# Designing a minibinder against an IraD/Gp25-like protein

A histidine sits midway along a target helix, with leucines and an isoleucine on nearby turns and glutamates and arginines around them. This mixed surface belongs to an IraD/Gp25-like domain-containing protein from Coprobacillus cateniformis, the target of a 63-residue minibinder. All structures and binding effects described here were predicted, and none were measured.

Target sequence: MMNDEKVGFKFPIGLETAGKTIRLSDEFESIKEAIIIILSTQKGERIMCPDFGCRLKEYMFEPLNSLTEELIRHEIIRSLTKWEKRIEQIEVTFGKAEQGVLKAYIQYVVVSEGEKDGTEFKIVMV

Starting binder: QSLPSYEELNDDEKQLYARLVYFTRREHEVRQAGGDPAEARRFYEMADAAYVALEESMARRAQ

Structure prediction before any mutation:
């Protein structure tokens, strides 16, 4: 609960004896925001946490082919597995690249609820 | 000129790519079958090791 202060948690402080619940939509949206932050942050960009983020920018100017797709898919899963612990069973598929933009469709299970959710992330290619 | 296509990979790199794809598929199959999460995690780790080794090999040739 006290990790990733910039990525993961909303802190509406409340007493559990009152049955306080973080709103479910807030957690799902917080996760989507964290995914965007992780995938938009190049490793080394955060001086205080240089390991945070991913290395997607290393693929942004490469030809799109099956090798590149597998590398991008794995880098996304690798980064989210490391930095977003509220999700599991991460799957990545790709849409058709249009005008130099590749859409990644990221599907996952939200651990606290056992429910599937998903978001998309745009990767600027050549 | 940048990352090689599959056909441009050397034999060792083709083996690493095959391991990446294979262990990624195995992880997915275990999870889809409702299998042991520890087994799925082990397959992910094997895929990740192949990914790192492949990326390092391609980077050395680009220098």
């Amino acid at each position: 609960m006290m990790n990733d202060e910039k990525v993961g948690f909303k802190f509406p402080i409340g007493l559990e004896t009152a049955g306080k619940t973080i709103r479910l939509s807030d957690e799902f949206e917080s996760i989507k925001e964290a995914i965007i932050i992780i995938l938009s942050t190049q490793k080394g960009e955060r001086i205080m946490c240089p390991d945070f983020g991913c290395r997607l920018k290393e693929y942004m100017f490469e030809p799109l082919n099956s090798l590149t797709e597998e590398l991008i898919r794995h880098e996304i899963i690798r980064s989210l597995t490391k930095w977003e612990k509220r999700i599991e069973q991460i799957e990545v598929t790709f849409g058709k690249a249009e005008q130099g933009v590749l859409k990644a469709y990221i599907q996952y299970v939200v651990v606290s609820e056992g429910e599937k959710d998903g978001t998309e992330f745009k990767i600027v290619m050549v | 000129q940048s990352l090689p296509s599959y056909e441009e990979l050397n034999d060792d790199e083709k083996q690493l790519y095959a391991r990446l794809v294979y262990f990624t598929r195995r992880e997915h199959e275990v999870r889809q079958a409702g299998g042991d999460p520890a087994e799925a995690r082990r397959f992910y780790e094997m895929a990740d090791a192949a990914y790192v080794a492949l990326e390092e090999s391609m980077a050395r040739r680009a220098q």

In the starting model, the binder's first helix laid Y17, L20 and V21 against target L67, E70 and H74, while H28 and R31 reached target E91 and Q89. Its second helix gathered Y44, D48 and Y51 around target H74. From the N-terminal loop, binder L3 met target Y59 and E62, and L9 met target L67.

Each variant was built on and compared with the template, meaning the best design up to that point. All mutations were in the binder.

## 1. P4→A, L9→Q and D48→E

With P4→A, L9→Q and D48→E together, predicted affinity was far lower. In the template, loop residue P4 had grazed target L67 and L9 had packed against it. On the second helix, D48 had made a hydrogen bond to target H74 and a salt bridge to R78.

The variant could not be placed reliably on the target. Glutamine brought a polar group to a hydrophobic contact, glutamate lengthened the acid's reach, and alanine loosened the loop. Any of these could have contributed.

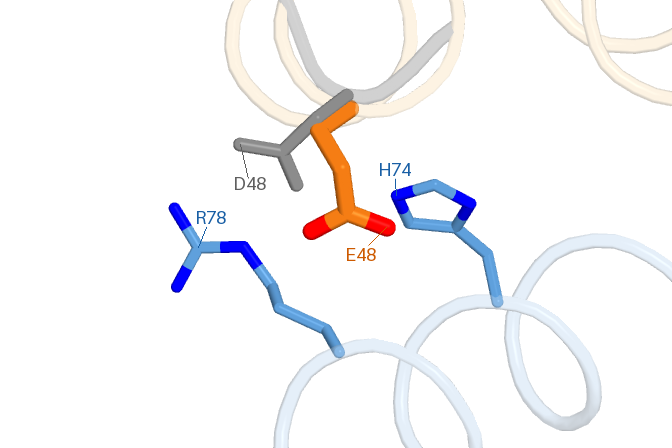
D48→E near target H74 and R78, with the variant overlaid on the template's pose, the old side chain gray, the new one orange and target residues blue. Each close-up shows one of several predicted models, with close polar atoms joined by dashes; the text follows the consensus of the predictions, so the two can differ.

## 2. E55→D

The mutation E55→D left the binder much less likely to bind, by the model. Binder E55, late in the second helix, had formed a salt bridge with target R55 while lying near the like-charged target E58. No dependable complex emerged with aspartate. It kept the charge but held it closer to the backbone, and it is a poorer helix former. Either difference may have mattered, and the result did not establish that the salt bridge was needed.

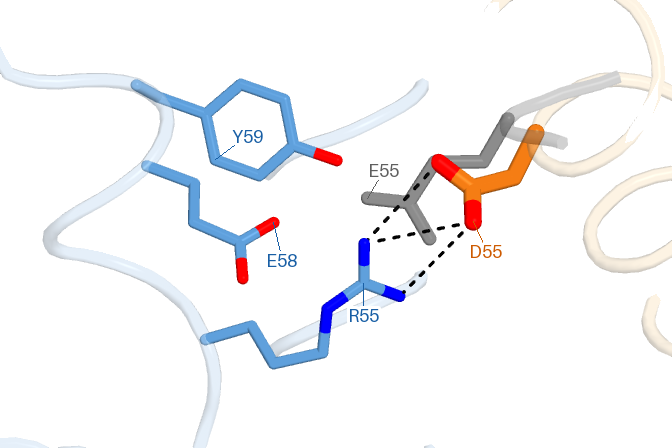
E55→D in the binder, with target R55, E58 and Y59.

## 3. Y44→W, A47→V and D48→N

Combining Y44→W, A47→V and D48→N gave a far lower predicted affinity. All three positions on the second helix had faced target H74: Y44 packed against it and I77, A47 brushed it, and D48 hydrogen-bonded to it.

The variant's placement was uncertain. Tryptophan and valine added bulk, while asparagine removed the charge that had paired with target R78. Crowding and lost attraction were both plausible, but this variant could not separate them.

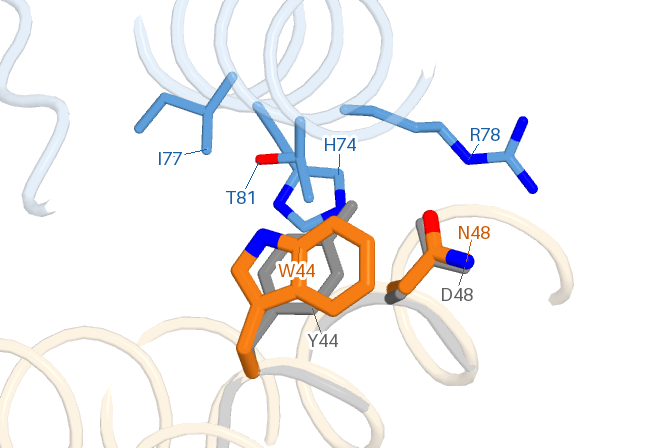
Y44→W and D48→N, overlaid on the template's pose, beside target H74, I77, R78 and T81.

## 4. E27→T

Predicted affinity was much higher with E27→T, and this variant became the template. Neither glutamate nor threonine at this first-helix position made steady contact with the target. The new interaction appeared one turn along, where binder R31 gained a salt bridge to target E91. Removing the neighboring acid may have freed the arginine, or made this end of the binder less repellent to E91. Both explanations were indirect.

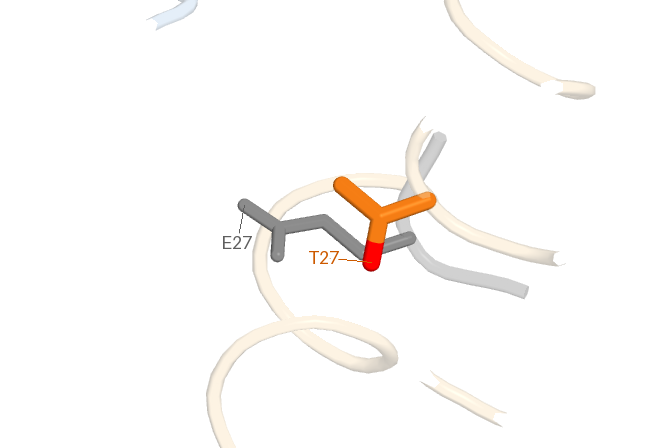
E27→T, with no target residue near enough to be drawn.

## 5. R31→K

By the model, R31→K made binding far less likely. Near the end of the first helix, arginine had packed against target Q89, hydrogen-bonded to the backbone of I90 and paired with E91. Lysine kept only the Q89 contact. Its shorter side chain ends in a single amine, which apparently could not reproduce the geometry of arginine's branched guanidinium group. Whether those lost bonds accounted for so large a drop remained unclear.

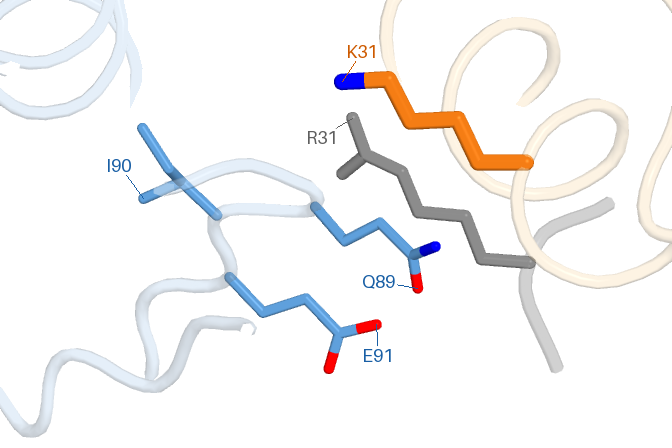
R31→K beside target Q89, I90 and E91.

## 6. A47→V

On its own, A47→V brought a steep fall in predicted affinity. Alanine had only skimmed target H74, yet with valine the model found no convincing bound arrangement. The branched side chain may have crowded the histidine or disturbed the second helix, since valine favors helices less than alanine does. This mutation could have been enough to explain variant 3, leaving the individual effects of its companions unknown.

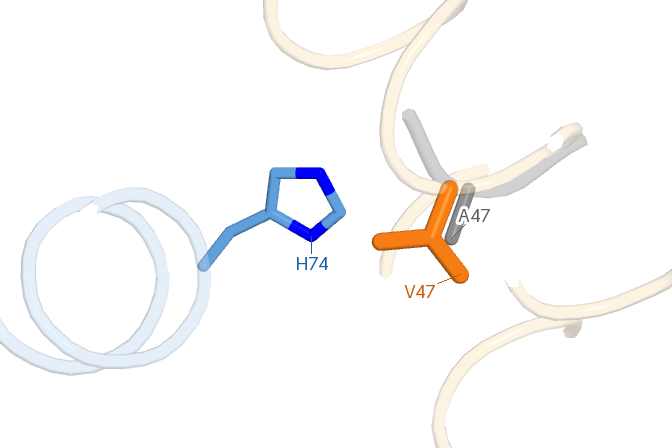
A47→V next to target H74, with the variant overlaid on the template's pose.

## 7. S2→H, L9→M and Y44→D

The variant carrying S2→H, L9→M and Y44→D was much less likely to bind, by the model. S2 had lightly touched target E62, L9 had rested on L67, and Y44 had covered H74 and I77.

No trustworthy pose remained to inspect. Exchanging an aromatic ring for a small acid beside an isoleucine was the most drastic chemical change, but the two loop mutations could have shared responsibility.

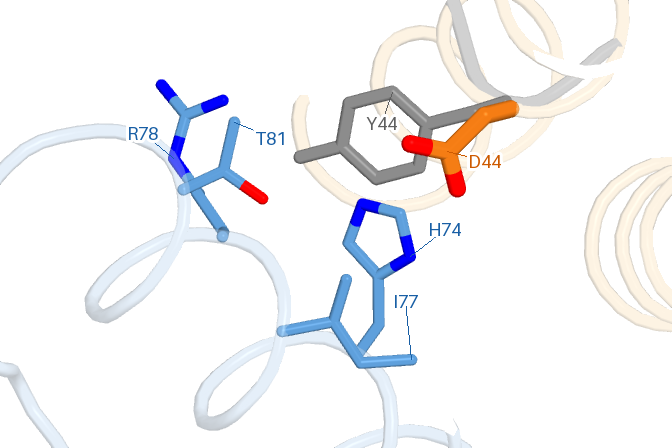
Y44→D, overlaid on the template's pose, with target H74, I77, R78 and T81.

## 8. L54→E

Predicted affinity was far lower after L54→E. This second-helix leucine had made only glancing contact with target L67 and L71, and the glutamate variant had no well-defined position on the target. A carboxylate beside two leucines would likely give up water without finding a polar partner. Leucine may also have supported the binder's own packing.

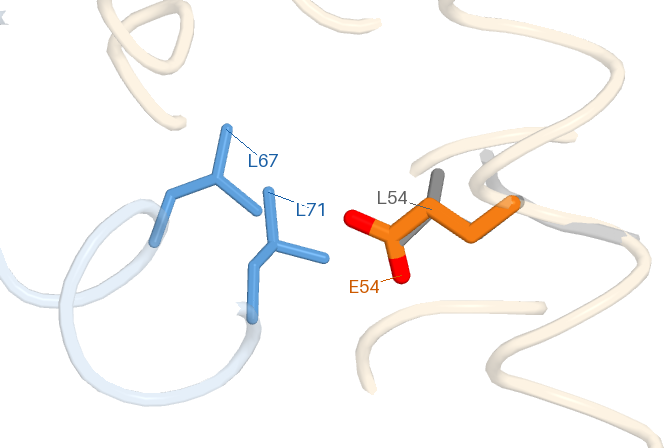
L54→E near target L67 and L71, with the variant overlaid on the template's pose.

## 9. L9→A

Shortening a loop side chain through L9→A made the design far less likely to bind, by the model. Leucine had packed against target L67, and with alanine the complex could no longer be modelled with confidence. A methyl group probably could not cover that hydrophobic surface or hold the loop in place. Unlike variants 1 and 7, which also replaced L9, this one isolated the position.

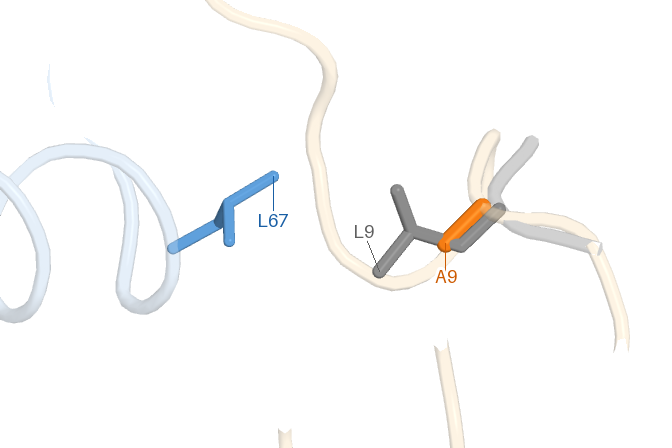
L9→A opposite target L67, with the variant overlaid on the template's pose.

## 10. L3→A

With L3→A, predicted affinity was about the same, and the template was kept. Alanine lost leucine's contact with target Y59 but still packed against E62 and retained the backbone hydrogen bond to it. Binder S2 also gained a hydrogen bond to E62. The same truncation that was costly at position 9 was tolerated here, perhaps because the backbone supplied much of the attachment.

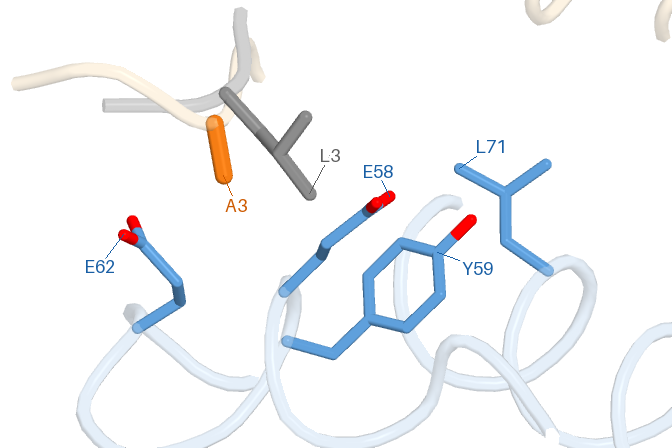
L3→A among target E58, Y59, E62 and L71.

## 11. Y17→F

The binder became more likely to bind, by the model, with Y17→F, which was carried into the template. Both rings packed from the first helix against target L67 and E70. Dropping a hydroxyl that had no hydrogen bond to the target may have suited this setting, but the unchanged contacts offered no clear explanation for the gain.

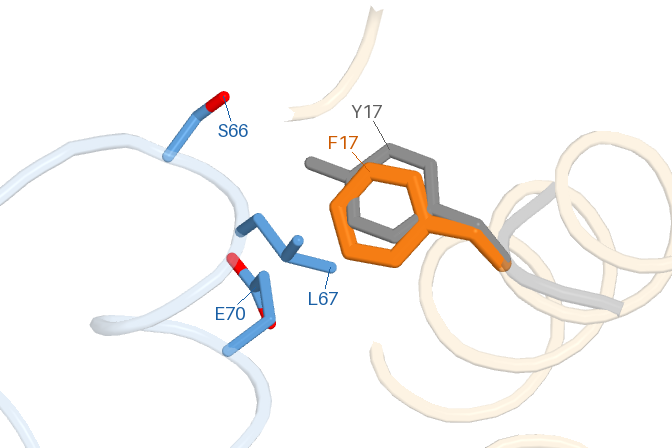
Y17→F beside target S66, L67 and E70.

## 12. D48→S

Introducing D48→S led to a much lower predicted affinity. Aspartate had packed against and hydrogen-bonded to target H74 while forming a salt bridge with R78. The serine variant yielded no reliable pose. Serine can hydrogen-bond, but it is shorter and uncharged, so it probably could not serve both partners. Variants 1 and 3 were consistent with a need for aspartate's length and charge, although both carried other mutations.

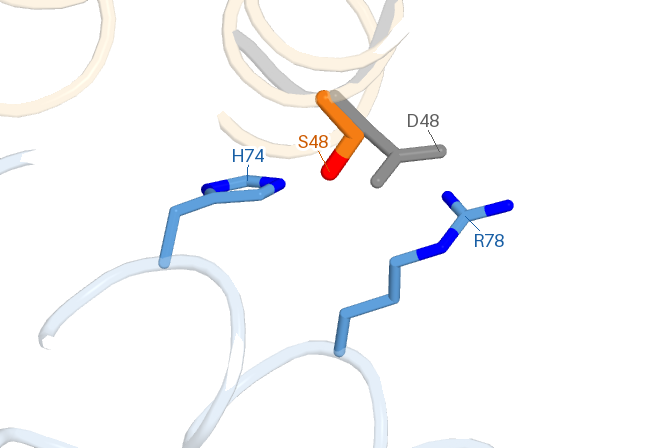
D48→S near target H74 and R78, with the variant overlaid on the template's pose.

## 13. A47→R, Y51→E and E55→H

Together, A47→R, Y51→E and E55→H made binding much less likely, by the model. Y51 had lain against target L71, H74, E75 and R78 and hydrogen-bonded to Y59 and E75. A47 had sat at the edge of H74, and binder E55 was by then near target E58 without its earlier salt bridge.

The model did not settle on a credible complex. Glutamate removed a well-connected ring and brought negative charge toward target E75, while arginine added bulk where even valine had been costly. No single mutation could be blamed.

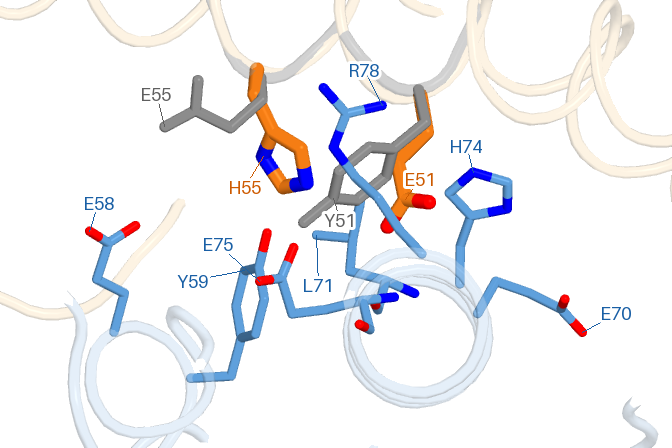
Y51→E and E55→H, overlaid on the template's pose, with target E58, Y59, E70, L71, H74, E75 and R78.

## 14. S2→T

Predicted affinity was essentially unchanged by S2→T, so the template stayed. Serine and threonine each just reached target E62 from the N-terminal loop. The extra methyl group apparently met neither an obstacle nor a useful surface.

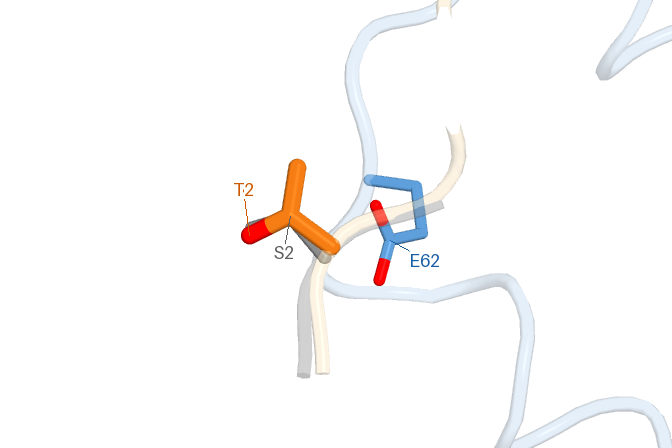
S2→T beside target E62.

## 15. S2→N, R31→N and M46→I

The combination of S2→N, R31→N and M46→I was about as likely to bind as the template, by the model, and was not adopted. Position 2 still grazed target E62, and position 46 on the second helix remained without steady target contact. N31 kept the packing on target Q89 but lost the bonds to I90 and E91.

Lysine had lost those same bonds in variant 5 at a large cost. Unless the accompanying mutations or the newer template compensated, arginine's bonds were dispensable and lysine's penalty had another cause.

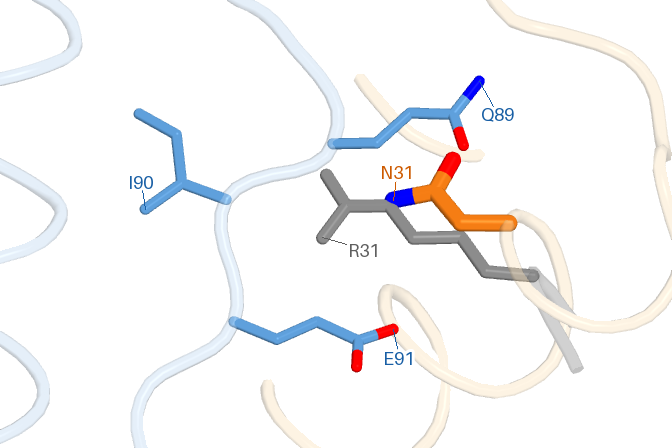
R31→N beside target Q89, I90 and E91.

## 16. R31→D, Q32→R and E55→V

Predicted affinity was higher with R31→D, Q32→R and E55→V, and all three entered the template. D31 packed on target Q89 but gave up arginine's bonds to I90 and E91. Position 32, previously without steady contact, took over the salt bridge to E91. V55 lightly touched target Y59 and L71 and removed an acid from beside target E58. Elsewhere, binder Y44 extended its packing to target T81, while H28 lost its hydrogen bond to E91.

Relocating the arginine and relieving charge repulsion could both have helped, but their contributions were not isolated.

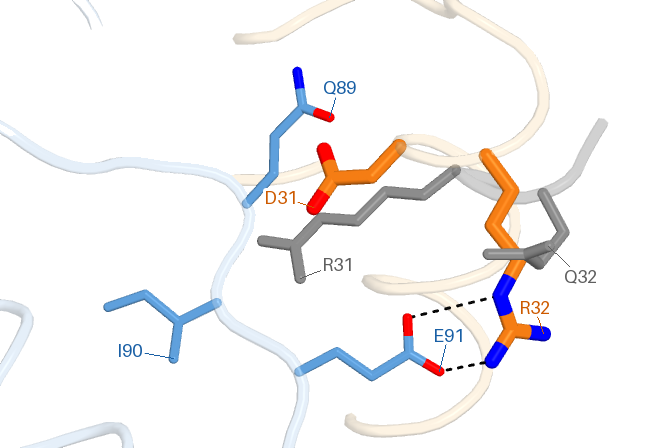
R31→D and Q32→R beside target Q89, I90 and E91.

## 17. F17→Y

Restoring the hydroxyl through F17→Y left predicted affinity about level, and the template kept phenylalanine. Either ring packed against target L67 and E70. The advantage seen in variant 11 therefore may have depended on the rest of the sequence, or been less robust than it first appeared.

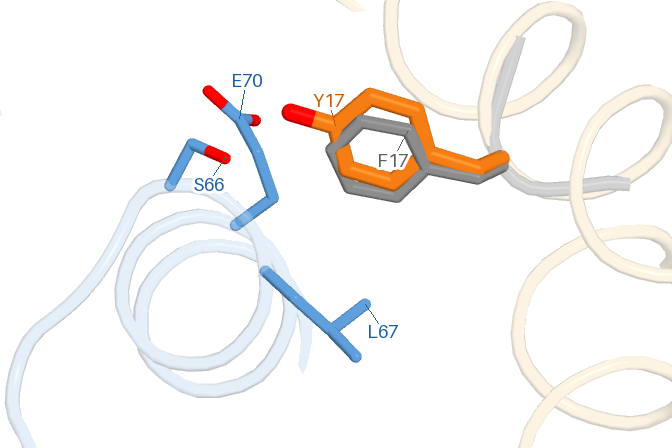
F17→Y beside target S66, L67 and E70.

## The final design

Variant 16 was the best overall, carrying Y17→F, E27→T, R31→D, Q32→R and E55→V. Its predicted affinity was far higher than that of the starting binder, and its interface was modelled with confidence.

Final binder: QSLPSYEELNDDEKQLFARLVYFTRRTHEVDRAGGDPAEARRFYEMADAAYVALVESMARRAQ

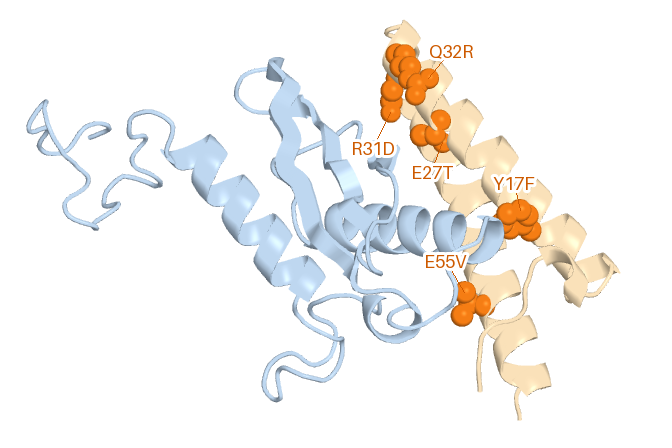
The final complex, with the target pale blue, the binder pale orange and the side chains that differ from the start shown as orange spheres.

## What the predictions favored

Around target H74, the predictions favored aspartate at binder position 48, where it also reached target R78, and a small alanine at 47. Binder Y44 and Y51 supplied broad aromatic packing, with Y51 also hydrogen-bonding to target Y59 and E75, although neither was mutated alone. Binder L20 and V21 packed on target H74 and E70 but went untested.

Target L67 and L71 were best met with nonpolar side chains: leucines at binder positions 9 and 54, an aromatic ring at 17, and, in the final model, V55 and M58. At target E91, the higher-ranked designs offered an arginine from binder position 31 or 32, with threonine in place of the acid at 27. Binder positions 2 and 3 tolerated modest changes.

The binder mutations to avoid, each predicted to lower affinity sharply on its own, were alanine at 9, lysine at 31, valine at 47, serine at 48, glutamate at 54 and aspartate at 55.